User: What is the target, and where does the binder sit on it?

Target sequence: MKNVAQVNQYLADLSVWNVKLHNLHFNVTGPQFKSIHEYLESIYDEAFDYFDAVAEHVKMQGEFPLVNSVEYAKLAKIGELGQEDVPQHKVIEILLKDFKYMKDQAAAIREAAGEEDNFLLSNMMEDHIEYYVKQIWFIESMLK

Starting minibinder, 84 residues: LNLIDPTATEAKLARLEAQLDALEASGSDSPAARAERRRLKRMVRDTRNDLAAQNLWNSWQVDKAEARLRRALGLPDLPDLDKN

Co-folded model of the target and the binder:
Amino acid sequence: MKNVAQVNQYLADLSVWNVKLHNLHFNVTGPQFKSIHEYLESIYDEAFDYFDAVAEHVKMQGEFPLVNSVEYAKLAKIGELGQEDVPQHKVIEILLKDFKYMKDQAAAIREAAGEEDNFLLSNMMEDHIEYYVKQIWFIESMLK
Amino acid sequence: LNLIDPTATEAKLARLEAQLDALEASGSDSPAARAERRRLKRMVRDTRNDLAAQNLWNSWQVDKAEARLRRALGLPDLPDLDKN
């Protein structure tokens, strides 16, 4: 598996993003609090499933998945938040940016997996990309 | 106003949760039962995700409709909470 570093970067991003999504889930403000609160929960549940599946794939390939919070903080590139309330419109803007970032990360891994004929990883990343693209389309449609 | 009726999704979720509950109550641990449990859990998750998106869509559409009505009546816009 030649792209272990790239996959470990994605694990770090998924892990940090999970905490970020909980930050938004706890700190969103505005009249749509309940619906955004529940939408964010759907996202961090999906992100956790993705984290689990990717780490298991690395293990099945005979490698050690990076599972270390100190190393995640160093490797993750997804933007983080402070400790403050986040107005609901800002939450949606942050989600749109994050979904685009995560889509680009999954697409890069999918390309590298395809070059190695790693069909399992390529198919997994296609499923992740589909989810991210659907959320981007949903948010962009909602905001129009 | 383009609202999504969540009734079909809610009914699907209730049906899937009942199927999963029945399977777990059976106590079966056969390979077929384990595969069906995994399948049902994934379908429950996907259906919950769909419902959360439908609820957000609906609440957002209502807010947009309210903003349009306020402008048509000459009322001030509601304050933008993201300016803090």

Model: The target is the DNA protection during starvation protein from Veillonella. Its mostly helical site combines a hydrophobic patch around Tyr39, Phe138 and Met142 with an acidic stretch at Asp45, Glu46 and Asp49. The binder meets it mainly through helix 2. All structures and binding effects here are computed, not measured.

User: What does L81G do?

Model: It is predicted to be beneficial. Leu81, in the binder's tail loop, only grazes target Gly30 and Pro87, and glycine just brushes Pro31, so the contacts don't explain the gain. This candidate becomes the template, the best design so far, on which further mutations are made.

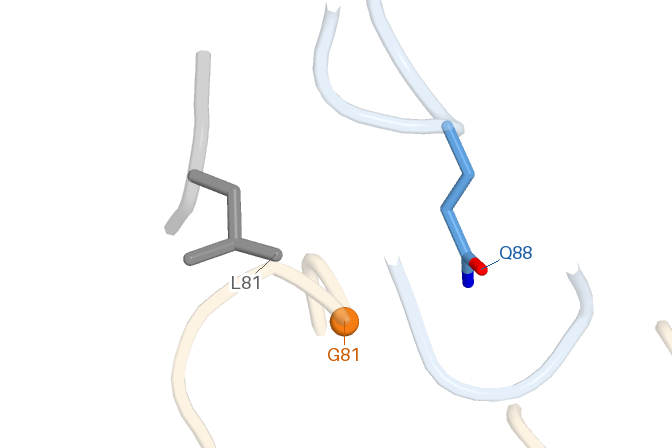
L81G near target Gln88, with the old binder laid onto the new pose, the old side chain in gray, the new residue in orange and the target in blue. The close-ups each come from a single predicted structure, whose polar contacts are dashed; only those that persist from model to model count as bonds in the text.

User: How about L56W+W57L?

Model: This pair is predicted to be strongly deleterious. In the template, Leu56 and Trp57 of helix 2 cover target Phe138 and Met142, with Leu56 also against Ser35, Ile36 and Tyr39. The candidate has no reliable modelled placement, so its contacts are unknown. Tryptophan may crowd the leucine's niche, or leucine may cover too little at 57.

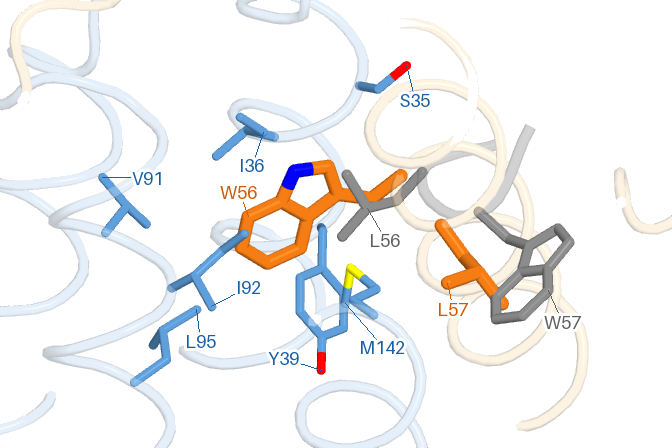
L56W+W57L, with target residues including Ser35, Ile36, Tyr39 and Met142.

User: And W60Y+D63A?

Model: The predicted effect is neutral, so the template stays. Further along helix 2, Trp60 lies against target His89, Ile92, Met142 and Leu143, whereas tyrosine meets Gln32 and Met142. Ala63 largely gives up the aspartate's contact with target Gln32. Neither original side chain appears essential.

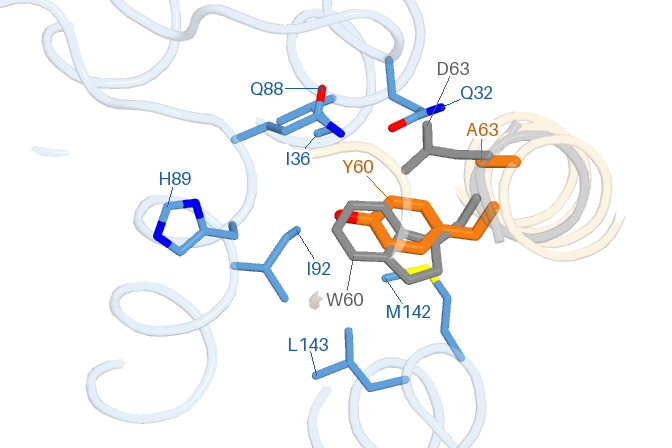
W60Y+D63A, with target Gln32, His89, Ile92, Met142 and Leu143.

User: What happens with R45H?

Model: That mutation is predicted to be deleterious. Arg45 on helix 2 forms a salt bridge with target Asp49 and a hydrogen bond to the Asp45 backbone. Histidine still touches Asp45 and bonds to Glu46, but loses both of those links. The acidic stretch probably suits a long, positive side chain better than a short, mostly uncharged one.

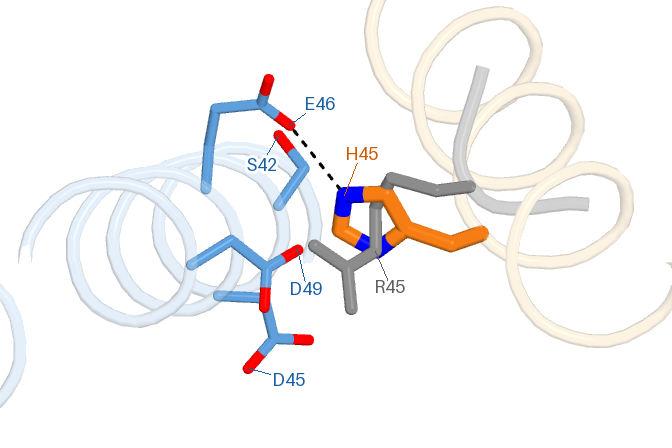
R45H beside target Ser42, Asp45, Glu46 and Asp49.

User: What about R42K+A53M?

Model: Together they are predicted to be beneficial, and both helix 2 mutations enter the template. Ala53 touches only target Phe138, while methionine also reaches Tyr39, Lys134 and Gln135. Lys42 loses the arginine's salt bridge to target Glu46, though binder Arg45 now leans on that residue. Better filling of the space by the aromatic rings is a plausible cause, but neither mutation is assessed alone.

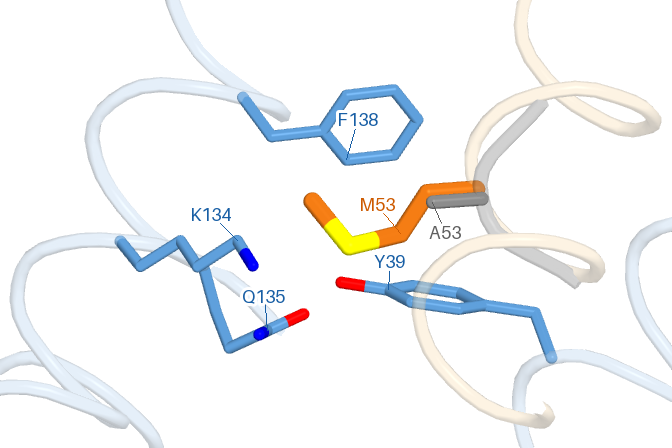
A53M among target Tyr39, Lys134, Gln135 and Phe138.

User: How does S59T+W60S fare?

Model: It comes out neutral in the predictions and is not kept. On helix 2, Thr59 preserves the serine's hydrogen bonds to target Gln32 and Ser35 and adds packing there. Ser60 keeps target Met142 but loses Ile92 and Leu143, while binder Asp80 gains a hydrogen bond to target His89. The gains may offset the losses, or the tryptophan may contribute little.

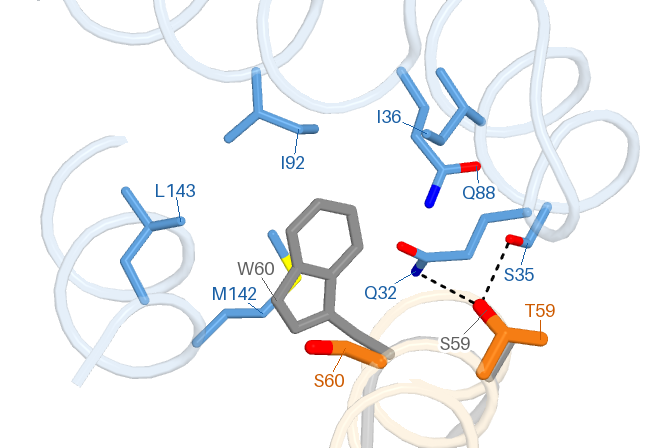
S59T+W60S, with target Gln32, Ser35, Ile92, Met142 and Leu143.

User: And D82F?

Model: This is predicted to be neutral, leaving the template unchanged. Asp82 in the binder's loop rests against target His89, while phenylalanine finds no lasting partner. Elsewhere, binder Trp60 gains contact with target Gln32, and binder Lys64 loses its bond to the target's Met142 backbone. The loop contact seems dispensable.

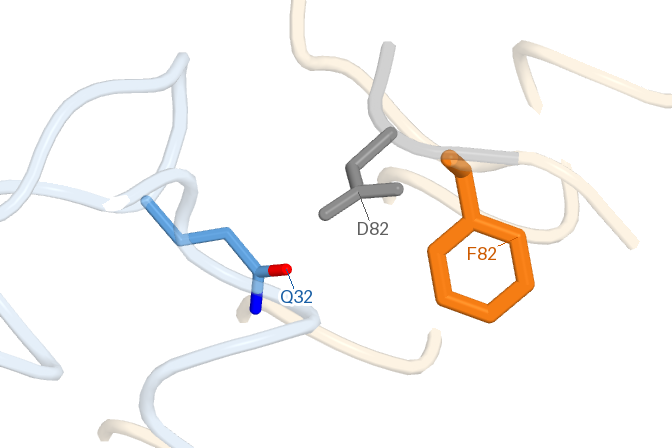
D82F near target Gln32, with the old binder laid onto the new pose.

User: What does K64R+D80K change?

Model: A neutral result is predicted, so neither is adopted. Arg64 on helix 2 bonds to the backbone of target Met142 and Lys144 just as lysine does, suggesting that either donor serves. In the binder's loop, Asp80 only skims target Gly30 and Pro31, and Lys80 makes no stable contact.

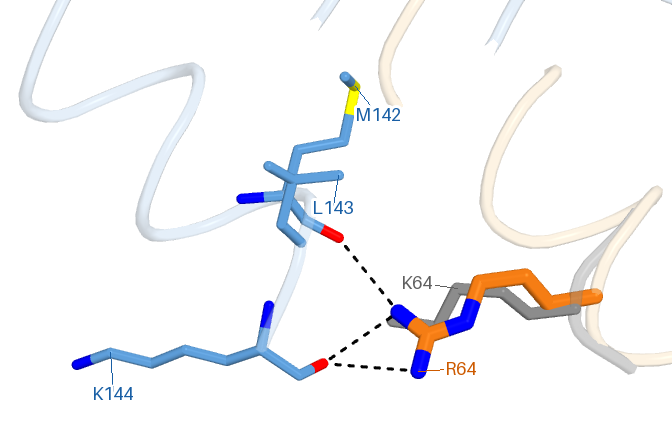
K64R beside target Met142, Leu143 and Lys144.

User: How about M53F+S59H?

Model: The candidate is predicted to be deleterious. Phe53 keeps target Tyr39 and Phe138 but trades Lys134 and Gln135 for Met142, and binder Leu56 and Trp57 both come off target Phe138. His59 keeps the hydrogen bond to target Ser35 but not the one to Gln32. A rigid ring at 53 may disturb its neighbours, although the histidine could share the blame.

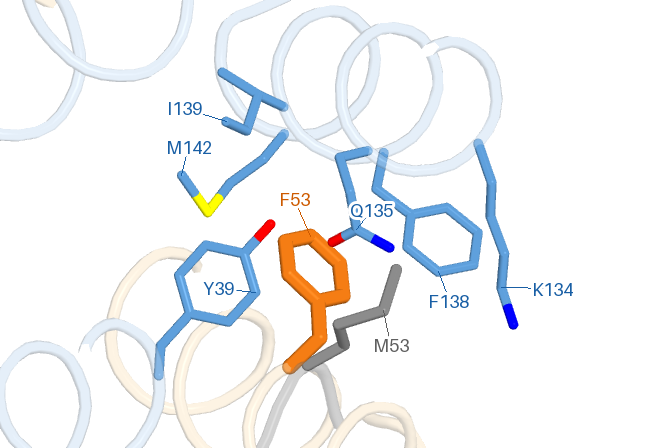
M53F, with target Tyr39, Lys134, Gln135, Phe138 and Met142.

User: What happens with A52M+L56M?

Model: These helix 2 mutations are predicted to be strongly deleterious. Met56 touches the same target residues as leucine, and Met52 adds target Glu38 to the alanine's contact with Tyr39. Binder Asn49 loses its packing against target Ser42, and binder Ser59 its bond to target Ser35. Crowding at 52 or a poorer fit at 56 could matter, but the contacts hardly explain so large a drop.

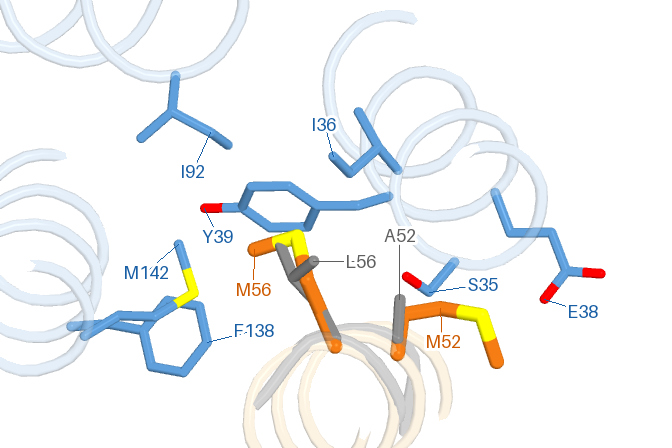
A52M+L56M, with target Ser35, Glu38, Tyr39, Phe138 and Met142.

User: And D50L+W60L?

Model: The prediction is deleterious. Asp50 on helix 2 forms a salt bridge with target Lys134, and leucine offers no contact in its place. Leu60 exchanges target Ile92 and Leu143 for Gln32, and binder Met53 loses target Gln135. Since other candidates tolerate smaller residues at 60, the missing charge pair is the likelier cause.

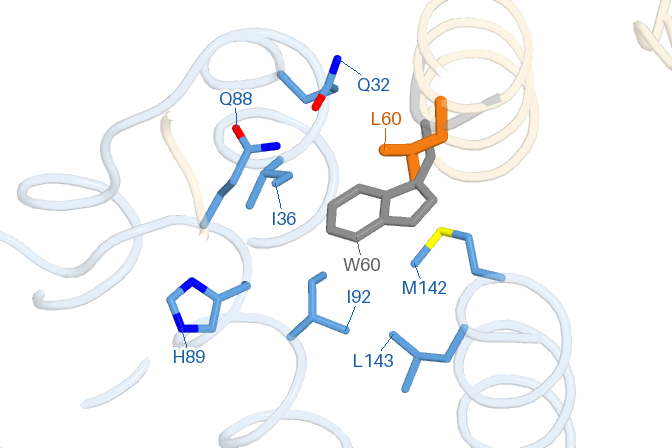
W60L, with target Gln32, Ile92, Met142 and Leu143.

User: What about A52Y+W60M?

Model: It is predicted to be deleterious. Tyr52 spreads beyond target Tyr39 to Glu38 and Ser42, and binder Asn49 loses its packing against that serine. Met60 keeps target Met142 and swaps Ile92 and Leu143 for Gln32. Asn49 suffers the same loss in the Met52 candidate, hinting that there is little room at 52, though neither enlargement is isolated.

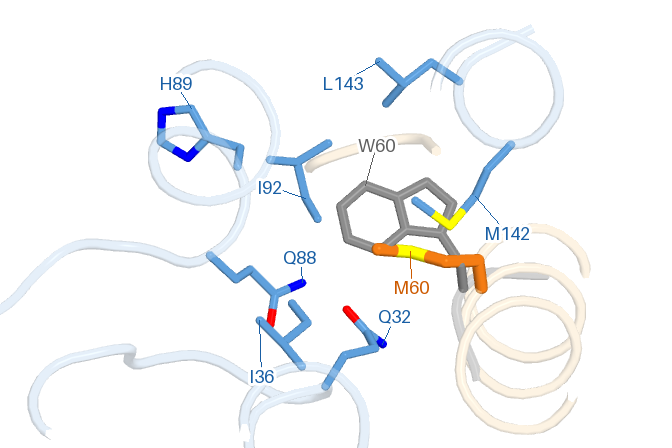
W60M, with target Gln32, Ile92, Met142 and Leu143.

User: How does W60Y+D82F do?

Model: This combination is predicted to be neutral and is not carried forward. Tyr60 retains target Met142 and Leu143 but loses Ile92. Phe82 now nestles among target Gln32, Ile36, Gln88, His89 and Ile92, where aspartate meets only His89. Binder Asn49 and Leu56 lose some packing, which may cancel any gain from the loop.

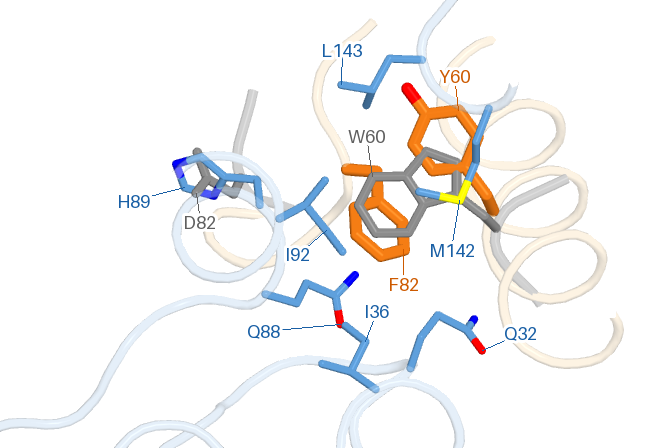
W60Y+D82F, with target Gln32, Ile36, Gln88, His89, Ile92, Met142 and Leu143.

User: And D46R+D63G?

Model: The pair is predicted to be beneficial and joins the template. On helix 2, Asp46 sits near the like charge of target Glu46. Arginine instead forms salt bridges with target Glu46 and Asp127 and a hydrogen bond to Tyr50, and binder Lys42 also pairs with that Asp127. Gly63 loses most of the contact with target Gln32. Turning repulsion into attraction probably drives the gain, though the glycine may contribute.

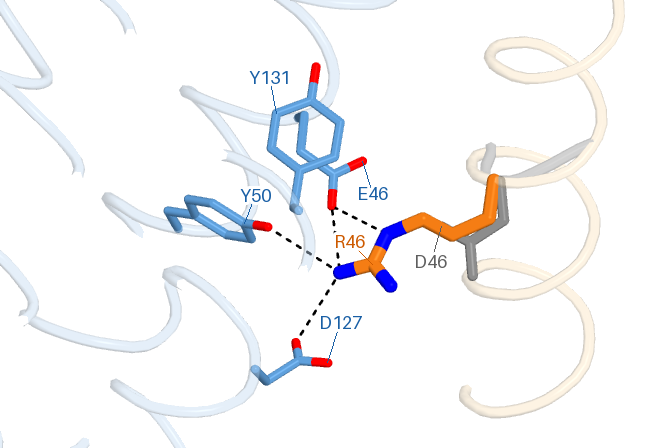
D46R among target Glu46, Tyr50, Asp127 and Tyr131.

User: What does L56I+D82P do?

Model: A deleterious effect is predicted. Ile56 keeps all the leucine's partners and adds target Ile36, while Pro82 touches target Gln32 where the template's aspartate has no settled contact. These contacts don't explain the decline. Beta-branched isoleucine may suit the helix less well, or proline may constrain the loop.

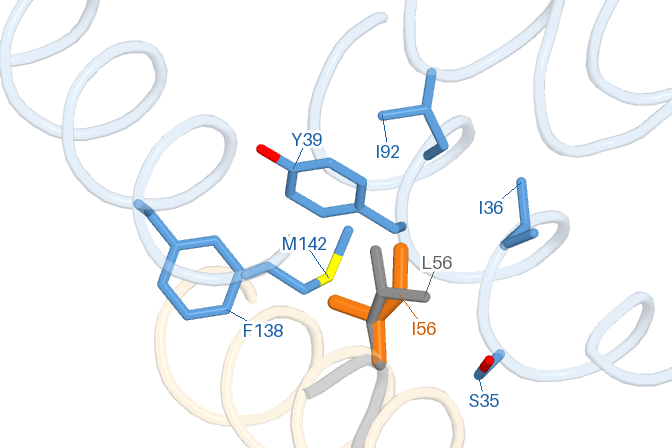
L56I, with target Ser35, Ile36, Tyr39, Phe138 and Met142.

User: How about M53I+D80L?

Model: It is predicted to be neutral, so the template stands. Ile53 holds target Tyr39 and Phe138 without reaching Lys134 or Gln135, suggesting that the aromatic contacts matter more. In the loop, Leu80 meets target Pro31, replacing the aspartate's hydrogen bond to Thr29 and contact with Pro87, while binder Leu78 comes off Pro31.

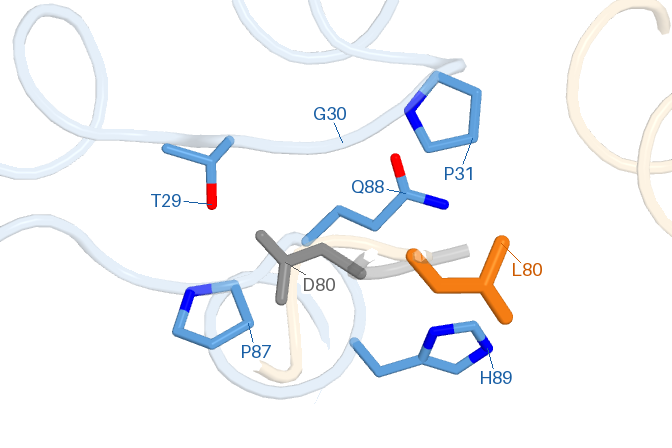
D80L, with target Thr29, Pro31 and Pro87.

User: Which design ranks highest overall?

Model: The template carrying R42K+D46R+A53M+D63G+L81G. It is predicted to be far better than the start, and its interface is modelled with confidence.

Its sequence: LNLIDPTATEAKLARLEAQLDALEASGSDSPAARAERRRLKKMVRRTRNDLAMQNLWNSWQVGKAEARLRRALGLPDLPDGDKN

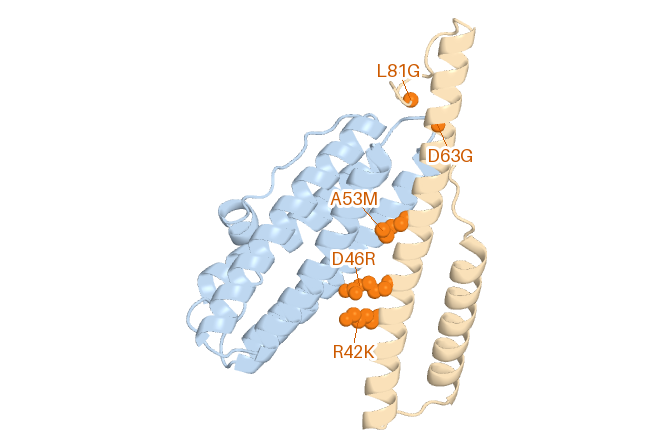
The whole final complex, with the target pale blue, the binder pale orange and side chains that differ from the start as orange spheres.

User: What does this target want from a binder?

Model: The predictions favor a helix that combines matched charges with snug hydrophobic packing. Arginines at binder positions 45 and 46 suit target Glu46, Asp49 and Asp127, and aspartate at 50 complements target Lys134. Over target Tyr39, Phe138 and Met142, the favored binder residues are methionine or perhaps isoleucine at 53, leucine at 56 and tryptophan at 57, with a small alanine at 52. Serine or threonine at 59 and lysine or arginine at 64 supply hydrogen bonds. Positions 60, 63 and 80 appear more permissive, and glycine is favored over leucine at 81.

The predictions argue against histidine at 45. Less certainly, because the evidence comes from paired mutations, they also disfavor an acid at 46, losing the acid at 50, bulk at 52, an aromatic ring at 53 and replacing Leu56, even with a similar side chain.